Engineer: The target is a CopG family transcriptional regulator from Lactobacillales: MVEKFNRISLTMPNYLLEKLDDYSDWEGQSRSSIISLAVENFLNEKKFADIDNKSIHKITLRDKNSMGSGSIKEFEVGEIVRSNTGREFGVVESIYYDKETKNFEIDLTYPDNQRSTESKFGPITKFVMSSVDYGIAEYK

The starting minibinder is: PSLAIRRLAAELARQLPDAEVEPGDDTLVGRYRGLRFEVEAEQTDEGPRYTTYVNLDDLDNEEHADALEDVRKVVNDVGNQ

Predicted structure:
């Protein structure tokens, strides 16, 4: 699906425009690309504040540095996490965002949920993903 | 290192001799076939509980995904002792 682009007009302080143009020249990125990224990051920070007080059942994460469809990772409580070739790593037990480490943590149990007779807690695997590299596309 | 971490390090050395591990007091950092992992041990009333931490991006690499399965098997074996 092709994204629609809209033209907008805006104003900004001259000092900020100069810094924007310096960065644009340094990185080889257009003004509009940089501004779009900054707006997306700002809105994404609002989503992080929102999830800090909510139970997360399903989340869709997007790699901030990727423009391809392969940049999306989805997790849902009760579903199996798989590799790209279908290898099963476990069932999602919980999803949360740790604001101190700025990491998403995806906690898995084994697929069959077998546990030692001597322990209520089997070995736990946590998949960690930095919110520096990933934003929230949507969640519930 | 705590007893839980010493046991884990010994079992990793036994089952995965190519793994490079750095035991701490209640943590262990390791590398195995390119995968970097960390294990935390927490003492509970029912014995030690181990939590394995890996970066999710490692699952995009099938060699690292294979390595993770081997590591998880060892951690599970130790946790069931």
């Amino acid at each position: 699906m092709v994204e629609k682009f809209n033209r907008i007009s805006l104003t900004m302080p001259n000092y900020l425009l100069e810094k924007l143009d310096d960065y644009s020249d340094w990185e080889g990125q257009s003004r509009s690309s940089i501004i779009s990224l900054a707006v997306e990051n700002f809105l994404n920070e609002k989503k992080f504040a929102d999830i800090d007080n909510k139970s997360i059942h399903k989340i869709t994460l997007r790699d901030k540095n990727s423009m391809g469809s392969g940049s999306i990772k989805e997790f849902e409580v009760g579903e199996i996490v798989r590799s790209n070739t279908g290898r099963e790593f476990g069932v999602v037990e919980s999803i949360y965002y740790d604001k101190e480490t700025k990491n998403f943590e995806i906690d898995l149990t084994y697929p069959d949920n077998q546990r030692s007779t001597e322990s209520k807690f089997g070995p736990i695997t946590k998949f960690v993903m930095s919110s520096v590299d990933y934003g929230i596309a949507e969640y519930k | 290192p705590s007893l839980a971490i010493r046991r884990l390090a010994a079992e990793l050395a036994r089952q995965l001799p190519d793994a490079e591990v750095e035991p701490g007091d209640d943590t262990l950092v390791g590398r195995y076939r390119g995968l970097r992992f960390e294990v935390e041990a927490e003492q509970t009333d029912e014995g030690p509980r181990y939590t394995t931490y890996v970066n999710l991006d490692d699952l995009d690499n099938e060699e690292h995904a294979d390595a993770l399965e081997d590591v998880r098997k060892v951690v599970n074996d130790v946790g069931n002792q």

Analyst: All structures and binding effects discussed here are predicted rather than measured.

Engineer: The first trial changes the binder's D to V at position 57, in helix 2. What happens?

Analyst: D57 hydrogen-bonds to the target's Y134. The mutation is computed to be neutral, so the starting design remains the template. Valine only grazes Y134, suggesting that the hydrogen bond is dispensable.

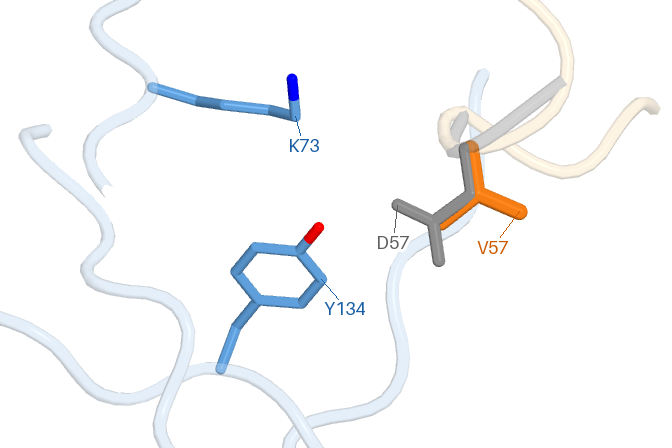
D to V at position 57, with the old side chain gray, the new one orange, and target K73 and Y134 blue. Throughout, dashed lines are the polar contacts of just the one model drawn; only those that persist from model to model count as bonds in the text.

Engineer: What about T to D at position 52, in strand 4?

Analyst: T52 pairs backbone to backbone with target I124 and K126. Predicted binding is about the same. Aspartate adds a hydrogen bond to target T125, but the retained backbone pairing probably matters more.

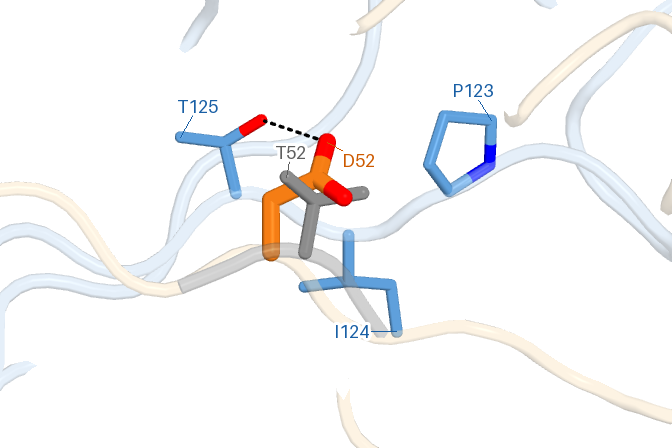
T to D at position 52, near target P123, I124 and T125.

Engineer: And next door, T to I at position 51?

Analyst: T51 rests against target I124 and K126. This is computed to be neutral too. Isoleucine keeps only the K126 contact, so its extra hydrophobic surface apparently goes unused.

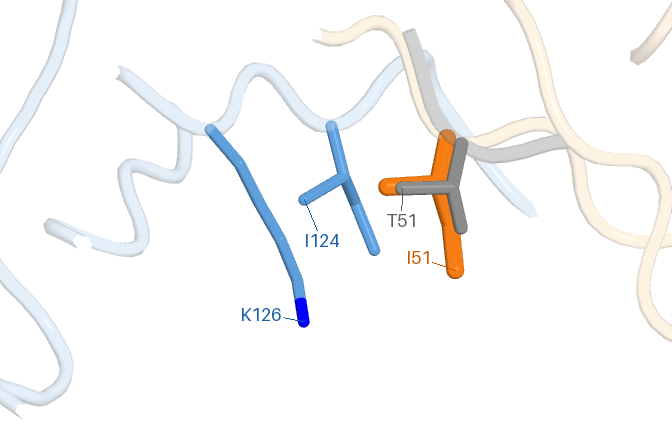
T to I at position 51, beside target I124 and K126.

Engineer: How about two mutations in helix 3, D to T at position 66 and G to Y at position 79?

Analyst: D66 forms a salt bridge with target R87, while G79 has no consistent partner. The pair is computed to be strongly favorable and becomes the template. T66 hydrogen-bonds to R87. Y79 hydrogen-bonds to target S119 and lies against F121, G122 and P123, and binder T44, E46 and R49 gain contacts with that same loop. Filling the space beside glycine plausibly helps, though this trial cannot separate the mutations.

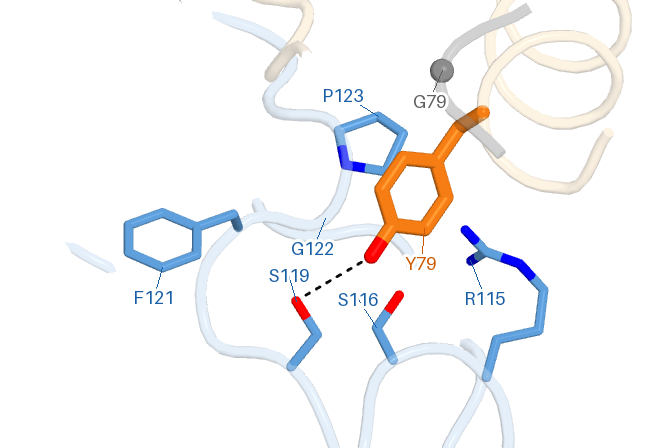
G to Y at position 79, with target S119, F121, G122 and P123.

Engineer: Back in strand 4, what does Y to V at position 53 do?

Analyst: Y53 leans on target K126. Valine is computed to be favorable and joins the template. It touches both K126 and V128, and its branched shape, well suited to strands, may steady the pairing.

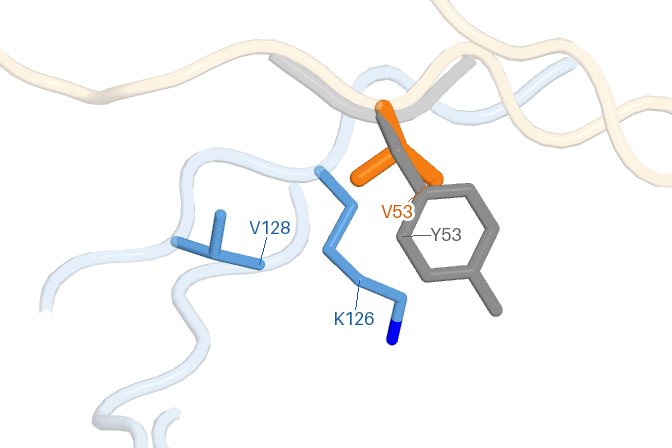
Y to V at position 53, beside target K126 and V128.

Engineer: Further along, N to E at position 55?

Analyst: N55 only brushes target F127 and V128. The computed effect is neutral. Glutamate stays equally peripheral, which may explain why.

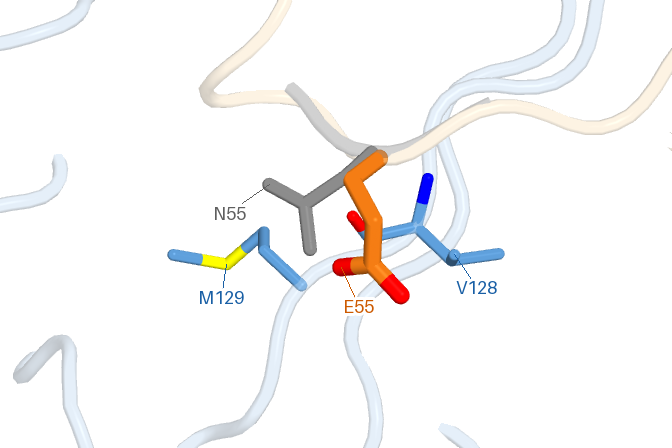
N to E at position 55, near target V128 and M129.

Engineer: Suppose helix 3 takes R to I at position 72 and Y to R at position 79?

Analyst: R72 hydrogen-bonds with target F89, Y110 and T125, and Y79 covers the loop around target F121. Together the mutations are computed to be unfavorable, so the template stands. I72 scarcely reaches the target, while R79 turns to target Y110 and forms a salt bridge with E118. Either set of lost contacts could be responsible.

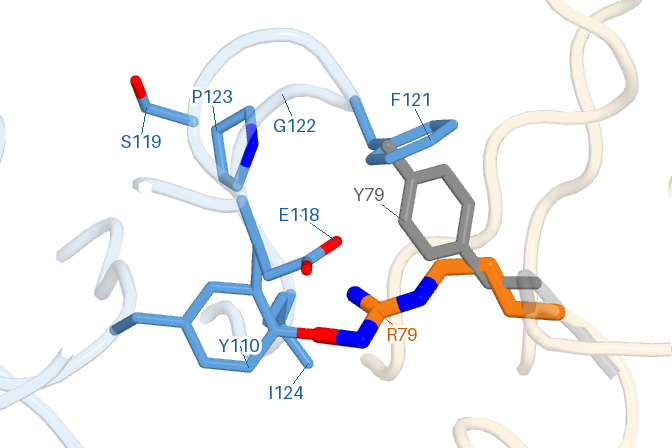
Y to R at position 79, with target Y110, E118, F121 and P123.

Engineer: And Y to R at position 79 alone?

Analyst: This removes the same tyrosine contacts but keeps binder R72. It is computed to be strongly unfavorable. Arginine touches target E118, F121 and G122 but loses S119 and P123, so a flexible, charged chain seems a poor substitute for the ring. Why the double mutant suffers less is uncertain, though its R79 makes polar bonds missing here.

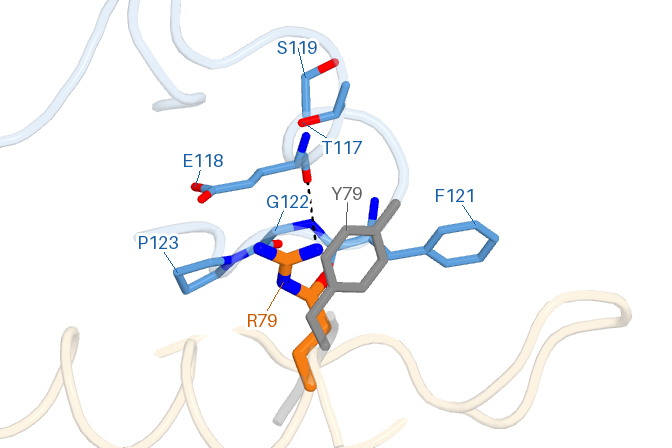
Y to R at position 79, with target E118, S119, F121, G122 and P123.

Engineer: In the same helix, E to L at position 69?

Analyst: E69 makes a salt bridge with target R87. Predicted binding hardly moves. Leucine settles against R87 and F89, perhaps trading charge pairing for comparable packing.

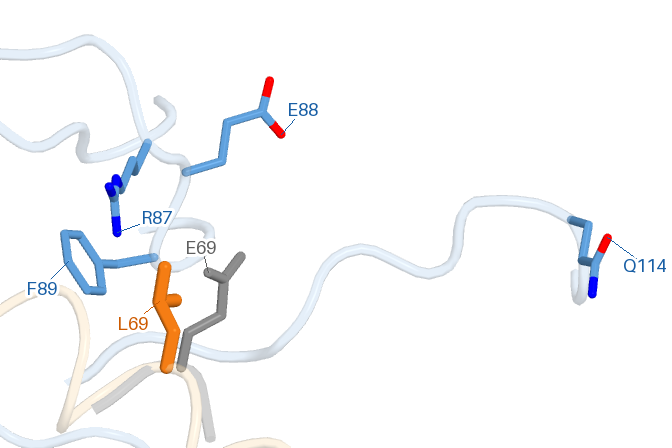
E to L at position 69, near target R87, E88 and F89.

Engineer: What about V to E at position 75, also in helix 3?

Analyst: V75 sits against target P123. Glutamate there is computed to be strongly unfavorable. It still touches P123, but binder T44, R49 and R72 lose contacts. A charge against the nonpolar proline ring probably sheds water at a cost and unsettles its neighbors.

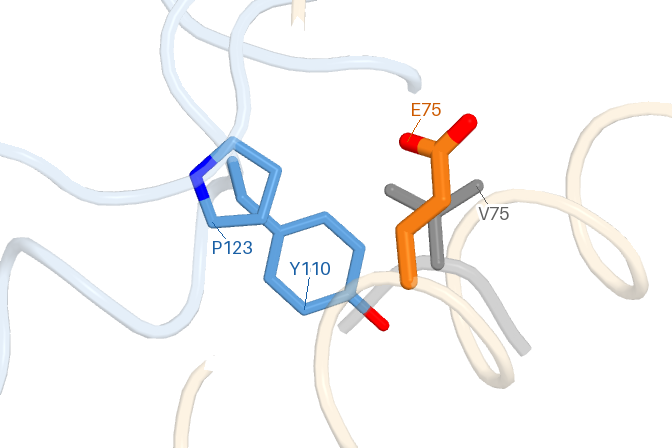
V to E at position 75, beside target Y110 and P123.

Engineer: And a charge reversal in a binder loop, E to R at position 46?

Analyst: E46 hydrogen-bonds to target S119 and touches F121. The reversal is computed to be neutral. Arginine keeps F121 and gains a salt bridge with target E118, but binder Y79 loses its S119 bond, so the changes may cancel.

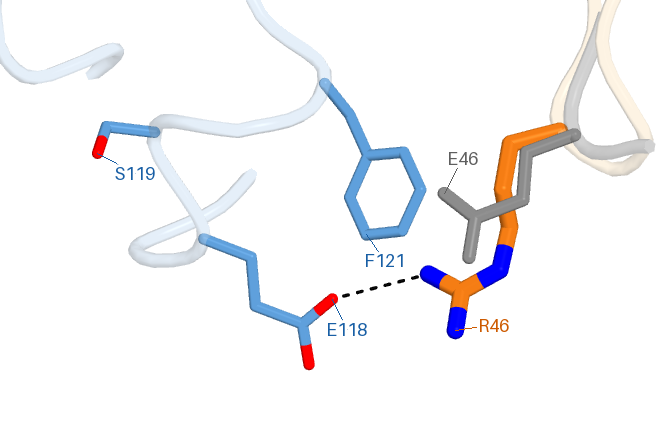
E to R at position 46, with target E118, S119 and F121.

Engineer: In helix 2, how does D to S at position 60 fare?

Analyst: D60 forms a salt bridge with target K73. The mutation is computed to be favorable and enters the template. Serine gives up that bridge and just brushes target N84. Binder D57 now rests on target Y134, although near the like-charged D133. These contacts do not clearly explain the gain.

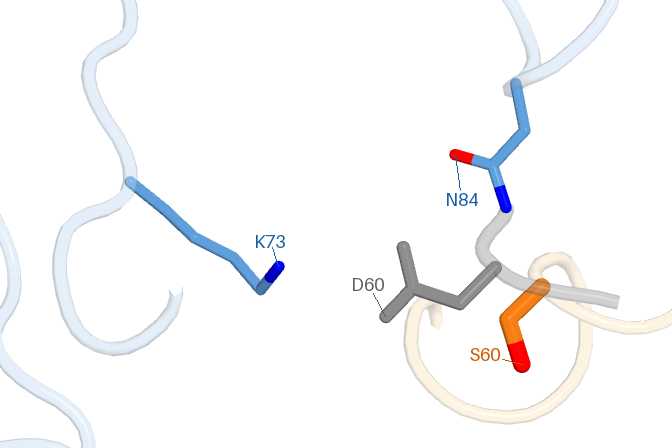
D to S at position 60, near target K73 and N84.

Engineer: What does Y to L at position 79 do?

Analyst: In this template, Y79 lies against target R115, F121, G122 and P123. Leucine is computed to be strongly unfavorable. It retains only G122, suggesting that hydrophobicity without tyrosine's broad ring is insufficient.

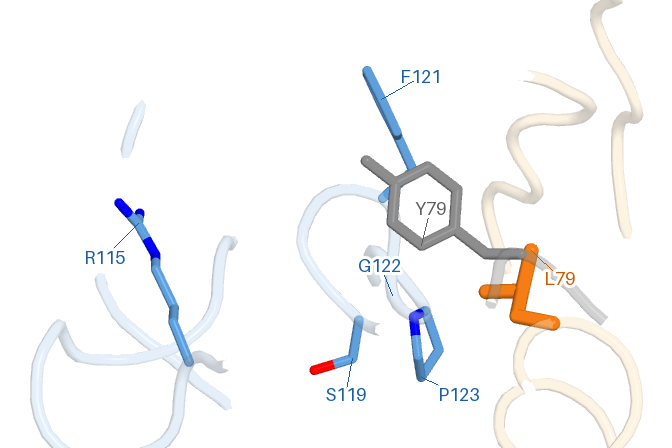
Y to L at position 79, with target R115, F121, G122 and P123.

Engineer: And L to V at position 59, in helix 2?

Analyst: L59 nestles against target F89 and F127. The computed result is essentially unchanged, and leucine stays. Valine reaches both rings, so a smaller hydrophobic residue apparently suffices.

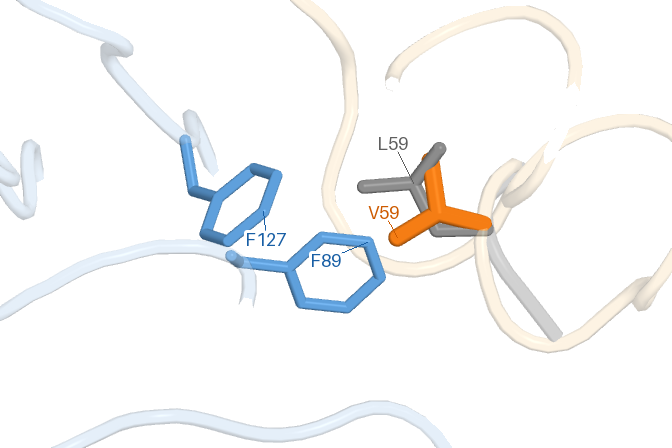
L to V at position 59, beside target F89 and F127.

Engineer: What about V to P at position 54 with L to D at position 59?

Analyst: V54, in strand 4, pairs with the backbone of target K126 and V128 and, like L59, touches F127. This combination is computed to be strongly unfavorable. No reliable bound arrangement emerges, so the new contacts are unknown. Proline lacks a backbone hydrogen-bond donor, and aspartate would bring charge to an aromatic patch; either could be the cause.

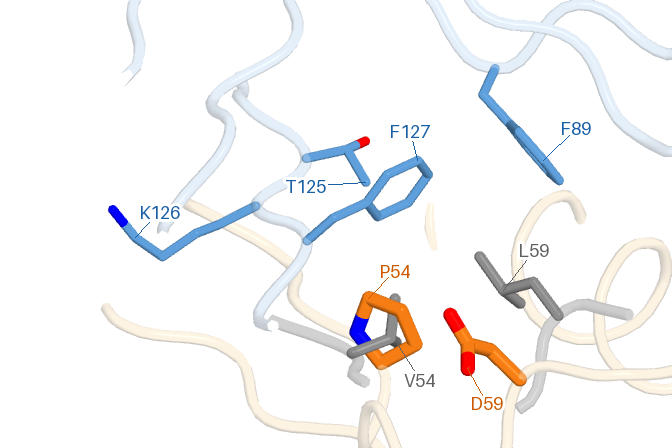
V to P at position 54 and L to D at position 59, overlaid on the template's pose beside target F89, T125, K126 and F127.

Engineer: And N to E at position 55 with T to E at position 66?

Analyst: N55 skims target V128, and T66 rests on target R87. The pair is computed to be neutral. E55 sits closer against V128 and E66 forms a salt bridge with R87, but competition from water may limit the benefit.

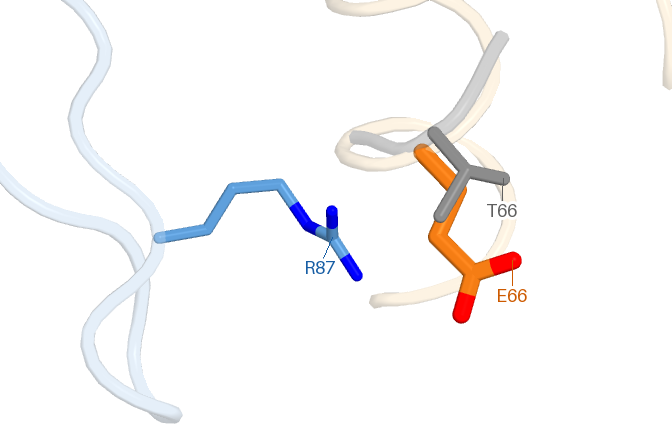
T to E at position 66, beside target R87.

Engineer: Which design is best overall?

Analyst: The template carrying V53, S60, T66 and Y79 is predicted to bind far better than the start, with a confidently modelled interface: PSLAIRRLAAELARQLPDAEVEPGDDTLVGRYRGLRFEVEAEQTDEGPRYTTVVNLDDLSNEEHATALEDVRKVVNDVYNQ

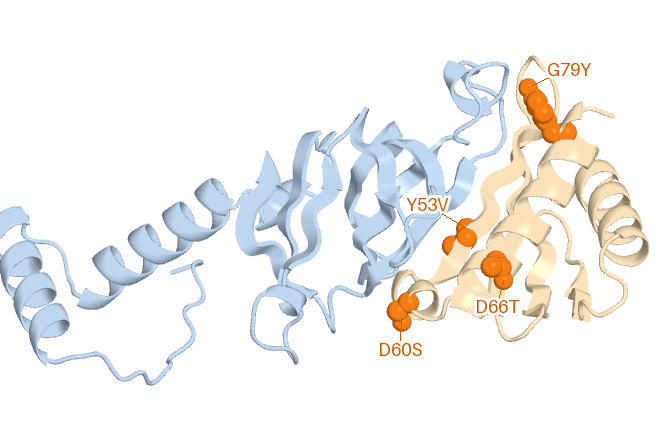
The final complex, with the target pale blue, the binder pale orange, and side chains that differ from the start as orange spheres.

Engineer: What does this target want from a binder?

Analyst: The predictions favor a binder strand whose positions 50, 52 and 54 pair with the backbone of target I124, K126 and V128, with valine over tyrosine at 53. Hydrophobic binder residues at 54, 56, 59 and 68 cover the patch around target F89 and F127, while binder E62 and R72 supply polar contacts.

Against the target's F121 to P123 loop, they favor tyrosine at binder position 79 and nonpolar valine at 75. Serine is preferred to aspartate at 60, and added salt bridges bring no clear predicted gain. They argue against arginine or leucine at 79, glutamate at 75, and proline at 54 combined with aspartate at 59.